User: The target is phosphoribosylformylglycinamidine synthase subunit PurS from Chloroflexota.

Target sequence: MELNMQIKANIYISLKPSVSDPQGLTISQSLQQLGFNGINSVRAGKYIEVTIESPSMKYAEDEINQMCEKLLANPIIEHYKFDLIASD

Starting nanobody, numbered sequentially: DVQLVESGGGLVNPGGSLRLSCAASGRTSSIYKIGWFRQAPGKEREFVVAIYYDGSTSDAVSLEGRFTISRDNAKNTVYLQINSLRPEDTAVYYCASQLKGGYYVGNRPENFPYWGQGTLVTVSS

The predicted pose of the binder on its target:
């Protein structure tokens, strides 16, 4: 079986808007104490890089999606998006 | 930005075949995936088949391989070949695209920011 490409997935995971974000609230308060007075909200999330070998973009898209659904994100409280970059 | 124009729809007899075209213009080198969707009367848009920029493809399992996607890069055109047409294939067919670096999970209509106006396929009973 020949694997033709190495693909880097840039995965962005964030809390759903209705979910409380204590980290974001603490960051917002700290920024206000530092003098940043125009802040309406702060939301914190995760950035994960995954590199895989894949025979195609379709296969890579399916694999990364499954990783997000099964482990990388909690589908009850988070949503995710990603892009895929092929490299040599 | 990408513009998409579908063509090739029409009235066909059951068991016949039809080839739809989706001509892309604008920032075509930035396209990640082009997909075909359809919307039958009274139903929501549903995914049919897609082609990725590397030529790999994905199709809806329920369509039993009757729908084939192909591409002519020189013409920036994607084709949908529909074989063994049935009355239930009657729908407006749309092409849609995602750009590199901006895609979201899945093949649902909300995952595609760019759409053509659609072309009607009618299969007579």
């Amino acid at each position: 079986m020949e694997l033709n490409m190495q693909i880097k997935a840039n995965i962005y995971i964030s809390l759903k808007p209705s979910v409380s974000d204590p980290q974001g609230l603490t960051i917002s308060q700290s920024l206000q104490q530092l003098g940043f007075n125009g802040i309406n909200s702060v939301r914190a999330g995760k950035y994960i890089e995954v590199t895989i070998e894949s025979p195609s973009m379709k296969y890579a898209e399916d694999e990364i999606n499954q990783m997000c659904e099964k482990l990388l994100a909690n589908p009850i409280i988070e949503h995710y998006k990603f892009d895929l970059i092929a490299s040599d | 930005d990408v513009q998409l124009v579908e063509s090739g729809g029409g009235l066909v007899n059951p068991g016949g075949s039809l080839r739809l075209s989706c001509a892309a213009s604008g920032r075509t080198s930035s396209i990640y995936k082009i997909g075909w969707f359809r919307q039958a009367p009274g139903k929501e848009r549903e995914f049919v088949v897609a082609i990725y920029y590397d030529g790999s493809t994905s199709d809806a399992v329920s369509l039993e391989g009757r729908f084939t996607i192909s591409r002519d890069n020189a013409k920036n055109t994607v084709y949908l070949q529909i074989n063994s047409l049935r009355p239930e294939d009657t729908a407006v067919y749309y092409c849609a695209s995602q750009l590199k670096g901006g895609y979201y999970v899945g093949n649902r209509p909300e995952n595609f920011p760019y759409w053509g106006q659609g072309t009607l396929v009618t299969v007579s009973s």

Expert: All structures and binding changes here are computational predictions, not experimental observations.

User: Is predicted binding enhanced by Y52D+S58G in the nanobody's CDR2?

Expert: No, greatly diminished. In the starting design, Y52 lies against target M57, K58 and E61 and hydrogen-bonds to E61, while S58 touches target K58. The candidate has no reliable pose. Losing the ring and placing a carboxylate near E61 may both hurt.

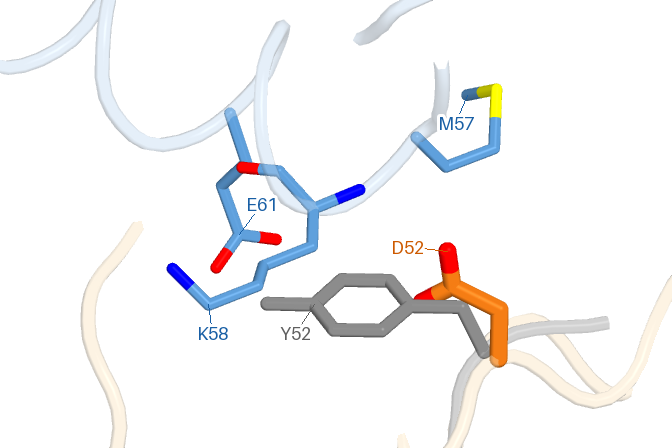
Y52D overlaid on the earlier pose by target M57, K58 and E61, with the old side chain gray, the new orange and target residues blue. Dashes in these pictures mark polar contacts in a single prediction; the text goes by what most predictions agree on, which may be fewer bonds.

User: Is Y53L+D54N+G101D predicted to bind more strongly?

Expert: No, far more weakly, with no dependable pose. Baseline Y53 and D54 rest on target M57, and D54 hydrogen-bonds to its backbone. CDR3's G101 grazes target D83, which could repel an aspartate, though no substitution is isolated.

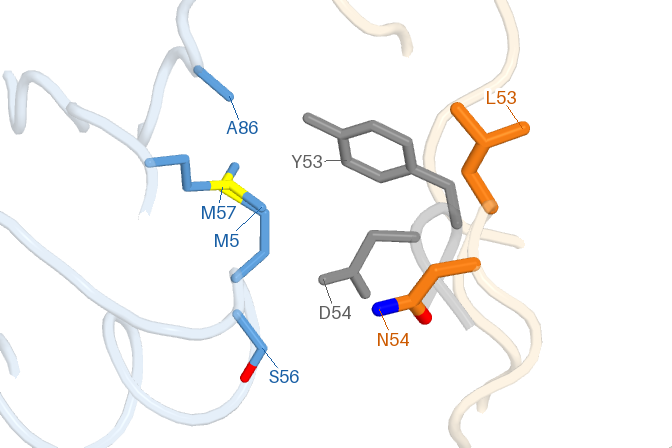
D54N and Y53L near target M5, S56, M57 and A86.

User: Would Y104I in CDR3 likely compromise the hold?

Expert: Unlikely; the predicted hold stays about the same. Tyrosine lies against target K81, whereas isoleucine reaches E61, F82 and D83. Binder V105 loses target F82, so gains and losses may cancel. The baseline is unchanged.

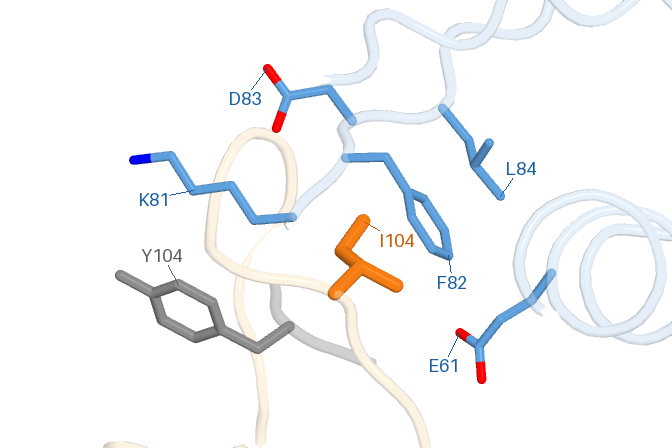
Y104I among target E61, K81, F82, D83 and L84.

User: Is predicted binding enhanced by T57D+Y103L?

Expert: No, sharply diminished. Baseline T57 only brushes target K58, while Y103 covers target F82 and D83. Without a trustworthy pose for this candidate, the cause stays unclear.

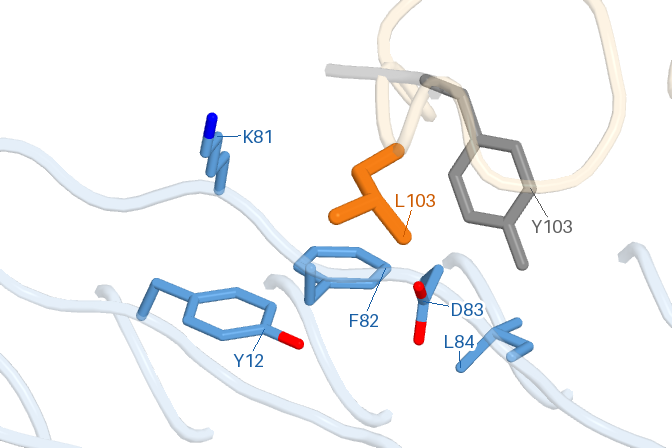
Y103L overlaid on the earlier pose by target K81, F82, D83 and L84.

User: Is Y103I+V105P+P109E predicted to bind more strongly?

Expert: Yes, it appears stronger and becomes the baseline. Y103 touched target F82 and D83; I103 contacts F82 and L84 and forms a backbone-to-backbone hydrogen bond with F82. P105 keeps valine's contacts with target N65, Y80 and F82 and adds E61. Position 109 makes no lasting contact either way.

The backbones of binder G102 and G106 also gain hydrogen bonds to target D83 and E61, respectively. Strand-favoring isoleucine and rigid proline may settle CDR3 against the target strand, but the credit is shared.

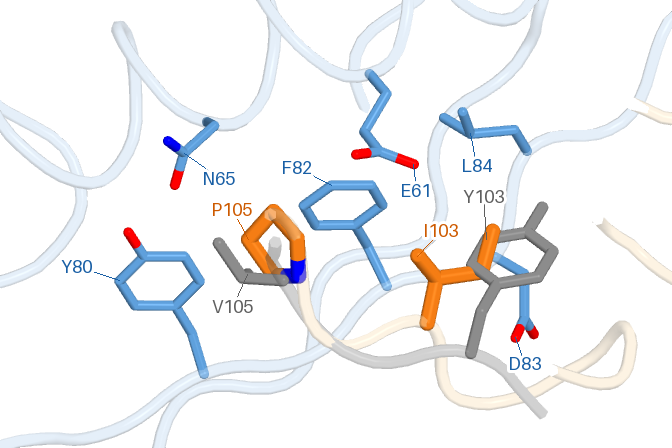
Y103I and V105P with target E61, N65, Y80, F82, D83 and L84.

User: Would Y52W likely compromise the hold?

Expert: Unlikely; the modelled hold is similar, and the baseline stays. Tryptophan preserves tyrosine's contacts with target M57, K58 and E61, including the hydrogen bond. Binder I103 gains E61 as S58 loses K58. Either hydrogen-bonding aromatic seems to fit.

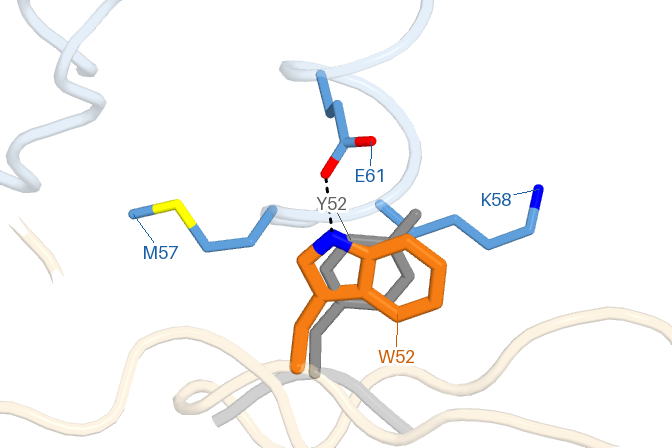
Y52W beside target M57, K58 and E61.

User: Is predicted binding enhanced by G102A?

Expert: No, essentially unaltered, so glycine stays. Alanine skims target F82 and loses the backbone hydrogen bond to D83, but binder G101 takes over that bond, perhaps compensating.

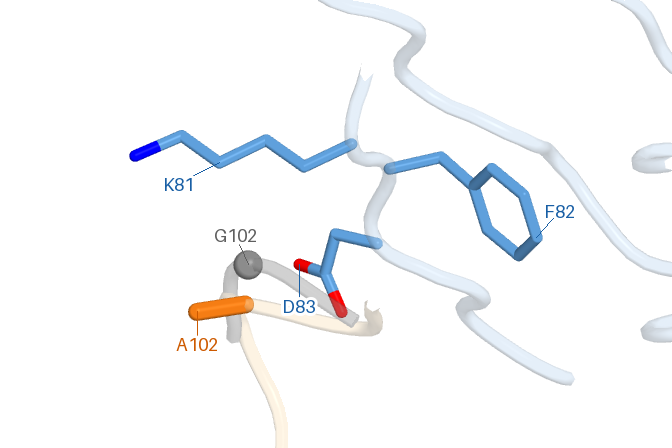
G102A near target K81, F82 and D83.

User: Is Y52Q+P105Q predicted to bind more strongly?

Expert: No, much more weakly, and its pose is uncertain. Flexible, polar glutamines replace both the ring against target M57, K58 and E61 and the proline against Y80 and F82. Either loss could matter.

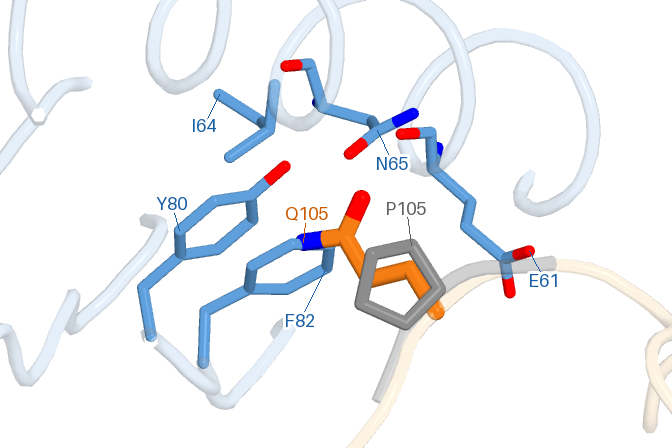
P105Q overlaid on the earlier pose by target E61, N65, Y80 and F82.

User: Would Y53F+S56V likely compromise the hold?

Expert: Unlikely; the predicted hold barely moves. F53 still meets target M57, suggesting the hydroxyl is dispensable. V56 trades serine's hydrogen bond to the target K58 backbone for packing against target S56 and K58. Binder Y52 loses its bond to E61, while Y32 gains M57. The baseline stands.

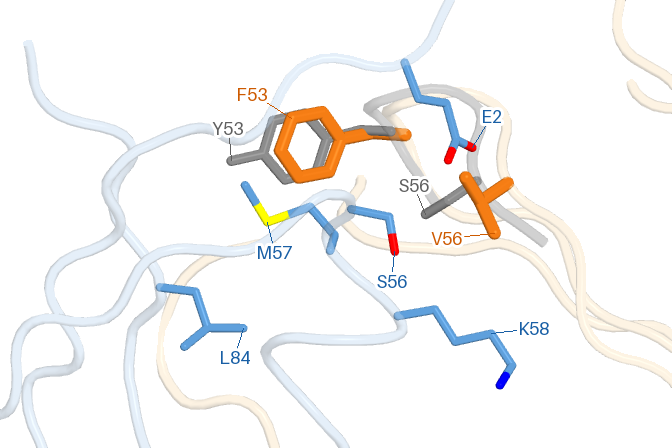
S56V and Y53F near target S56, M57, K58 and L84.

User: Is predicted binding enhanced by S58I+P105A?

Expert: No, about unchanged, and neither is kept. I58 touches target K58 as serine did. The smaller A105 retains target E61, N65 and F82 but loses Y80, which binder Y104 picks up. Binder Y53 adds a hydrogen bond to the target L84 backbone.

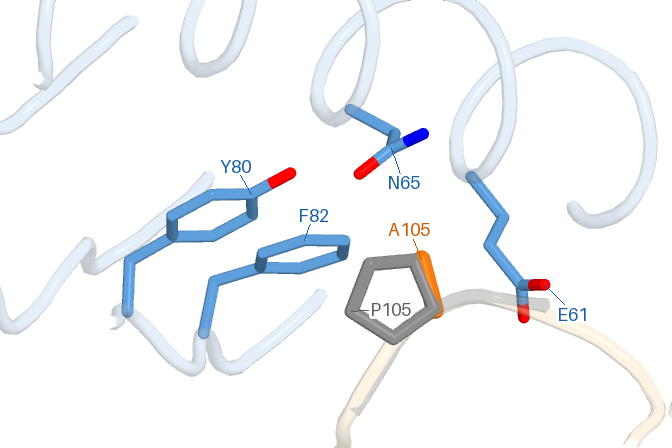
P105A beside target E61, N65, Y80 and F82.

User: Is Y53L+S56N+P105A predicted to bind more strongly?

Expert: No, far more weakly. L53 still touches target M57, but N56 gives up the bond to the K58 backbone and rests against target S56. Binder Y52 loses both packing and bonding with E61. A105 again loses Y80, but was tolerated alongside S58I, so suspicion falls on the CDR2 substitutions.

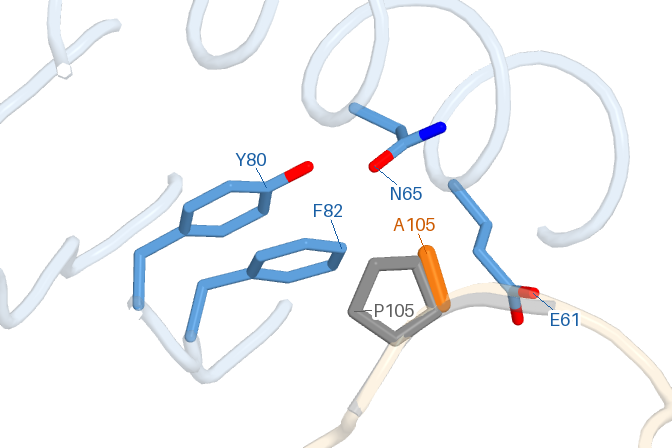
P105A with target E61, N65, Y80 and F82.

User: Would Y53R+D54E likely compromise the hold?

Expert: Yes, the predicted hold weakens. E54 keeps aspartate's packing and hydrogen bond at target M57, but R53 finds no stable partner, and binder Y52 loses its bond to E61. Charged arginine is probably a poor replacement for a ring against methionine.

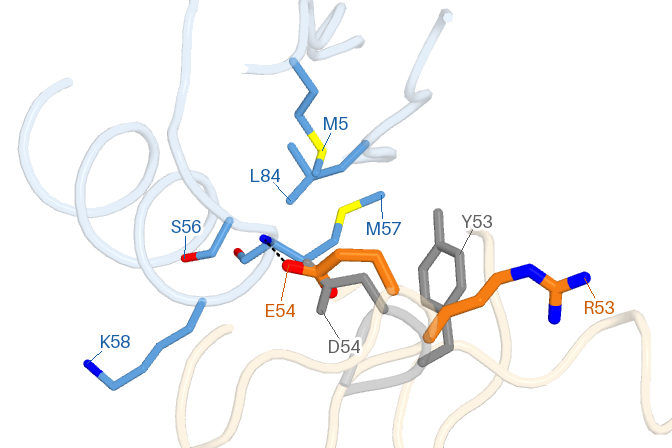
D54E and Y53R near target S56, M57, K58 and L84.

User: Is predicted binding enhanced by S58D+G106N?

Expert: No, essentially unaltered, leaving the baseline in place. D58 adds a salt bridge to serine's contact with target K58. However, N106 loses glycine's backbone bond to target E61, only grazing E61 and N65, and binder P105 loses E61 too. These effects may offset.

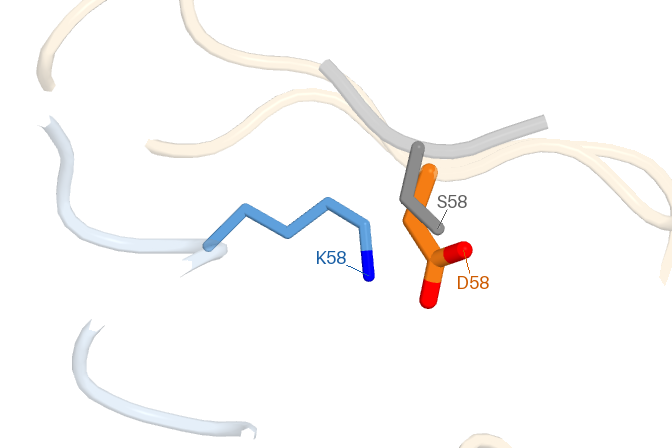
S58D beside target K58.

User: Is Y52E+S56T+T57A predicted to bind more strongly?

Expert: No, much more weakly, with no credible pose. Binder positions 56 and 57 both border target K58 in the baseline, but a likelier culprit is exchanging the Y52 ring for an acid beside target E61.

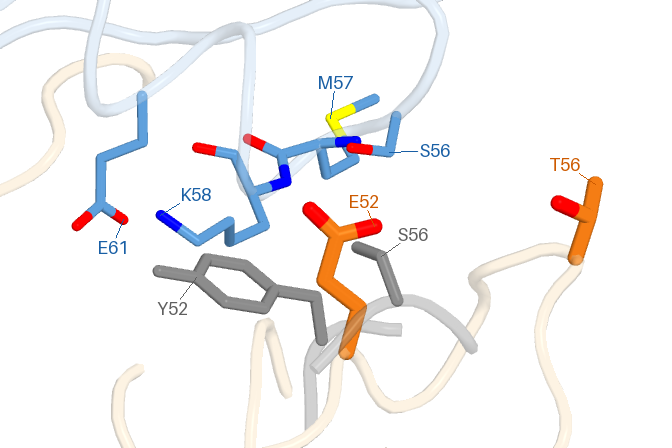
Y52E and S56T overlaid on the earlier pose by target S56, M57, K58 and E61.

User: Would G101Y likely compromise the hold?

Expert: Unlikely; the predicted hold tightens, making this the baseline. Glycine hardly reached target D83, whereas tyrosine packs against it, plausibly covering more of the strand. Binder Y32 gains target M57, and the improvement comes despite Y52 losing its hydrogen bond to E61.

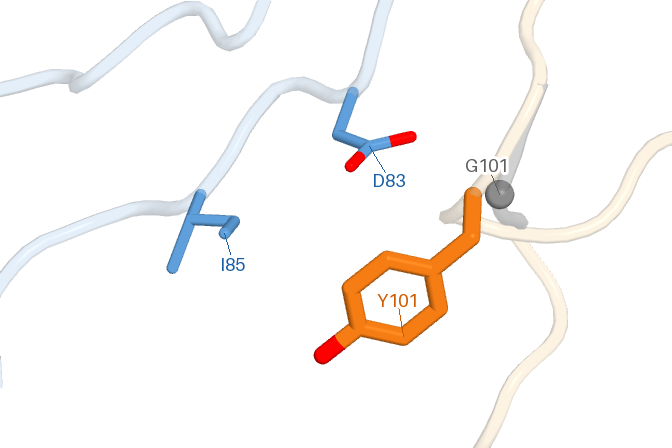
G101Y beside target D83 and I85.

User: Is predicted binding enhanced by D54N+G102D?

Expert: No, greatly diminished, with no reliable pose. Baseline D54 bonds to the target M57 backbone, and G102's backbone bonds to target D83. Asparagine removes one charge, while aspartate puts another near D83. Both D54N candidates fare poorly, but each also adds an acid there.

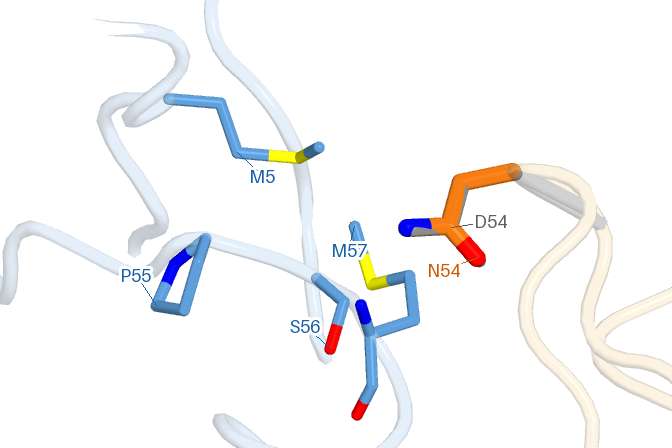
D54N overlaid on the earlier pose by target P55, S56 and M57.

User: Is S56N+T57N predicted to bind more strongly?

Expert: No, far more weakly. N56 loses the bond to the target K58 backbone and merely brushes target P55, while N57 loses threonine's faint K58 contact. Binder Y52, Y53 and S58 stop packing against E61, M57 and K58, respectively. CDR2 seems to loosen, outweighing a restored Y52 hydrogen bond and new CDR3 backbone bonds.

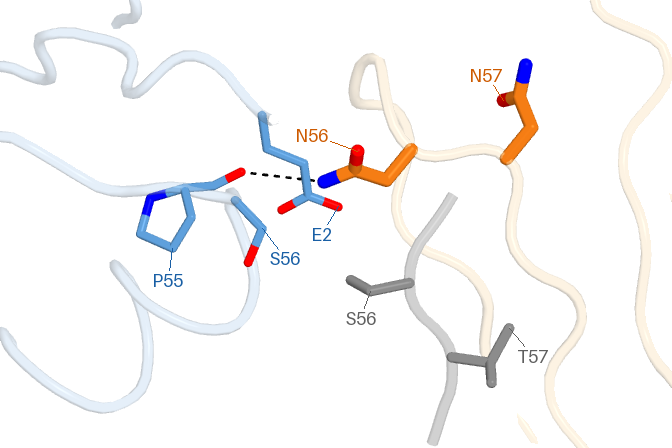
S56N and T57N near target E2, P55 and S56, with the old binder overlaid on the new pose.

User: Would Y32L+S58Q likely compromise the hold?

Expert: Unlikely; the predicted hold tightens, and this becomes the baseline. In CDR1, L32 keeps target M57 but gives up tyrosine's L84 contact and E61 hydrogen bond. Q58 touches target K58 as serine did.

Binder Y52 regains its E61 bond, and K100 and G102 pair backbones with target L84 and F82. Meanwhile P105 loses N65 and F82, and G106 loses its E61 bond. The smaller leucine may let CDR3 shift along the strand, though neither substitution is tested alone.

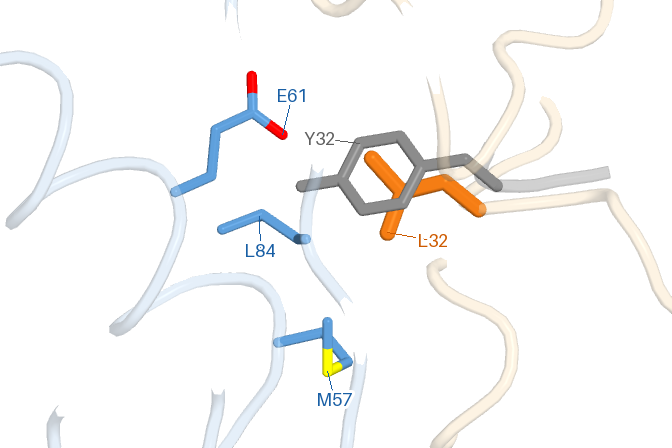
Y32L near target M57, E61 and L84.

User: Is predicted binding enhanced by Y52Q+Y101W+P105W?

Expert: No, sharply diminished, without a dependable pose. Baseline Y101 covers target D83 and I85, and P105 meets Y80. Tryptophans might crowd those sites, but losing the Y52 ring against M57, K58 and E61 is also suspect.

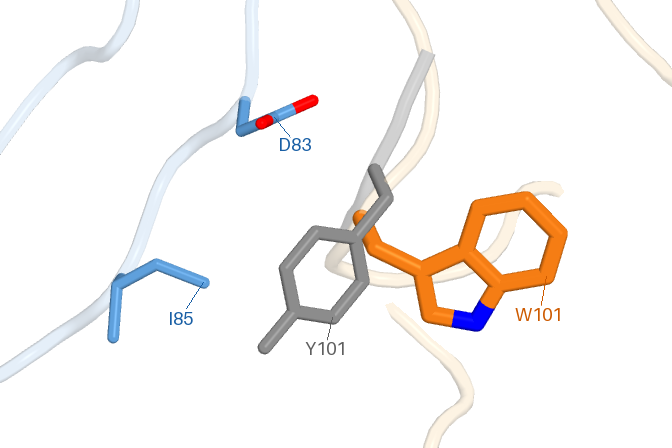
Y101W overlaid on the earlier pose by target D83 and I85.

User: Which design comes out best?

Expert: The one carrying Y32L+S58Q+G101Y+Y103I+V105P+P109E, which has a confidently modelled interface and is predicted to bind far better than the start.

Final sequence: DVQLVESGGGLVNPGGSLRLSCAASGRTSSILKIGWFRQAPGKEREFVVAIYYDGSTQDAVSLEGRFTISRDNAKNTVYLQINSLRPEDTAVYYCASQLKYGIYPGNREENFPYWGQGTLVTVSS

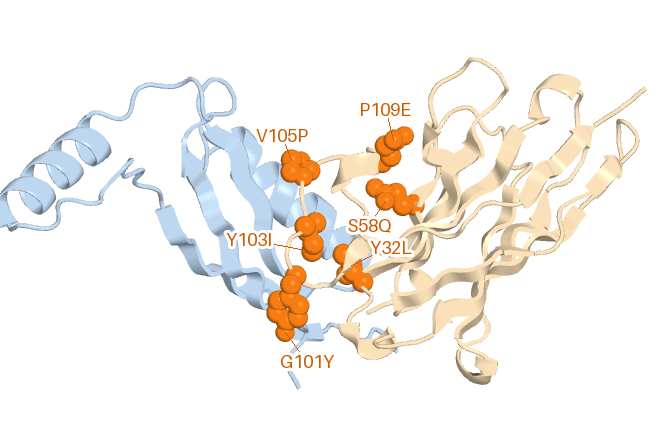
The final complex, with the target pale blue, the binder pale orange and side chains changed from the start as orange spheres.

User: What does this target want from a binder?

Expert: The predictions favor covering two patches. At the target helix bearing M57, K58 and E61, they favor a hydrogen-bonding aromatic at binder 52, an aromatic at 53, and leucine at 32 against M57. Binder D54 and S56 bond to the target backbone, and K33, never varied, forms a salt bridge with E61. Position 58 is permissive, with glutamine in the best design.

Along the target strand from Y80 to I85, they favor backbone pairing through binder K100, G102 and I103, with tyrosine at 101, a small residue at 102, isoleucine at 103, tyrosine or isoleucine at 104, and a compact nonpolar residue such as proline at 105.

They disfavor candidates with acids or glutamine at 52, leucine or arginine at 53, asparagine at 54 or 56, or aspartate at 101 or 102 near target D83. All of these occur only in combinations, so their individual costs remain inferences.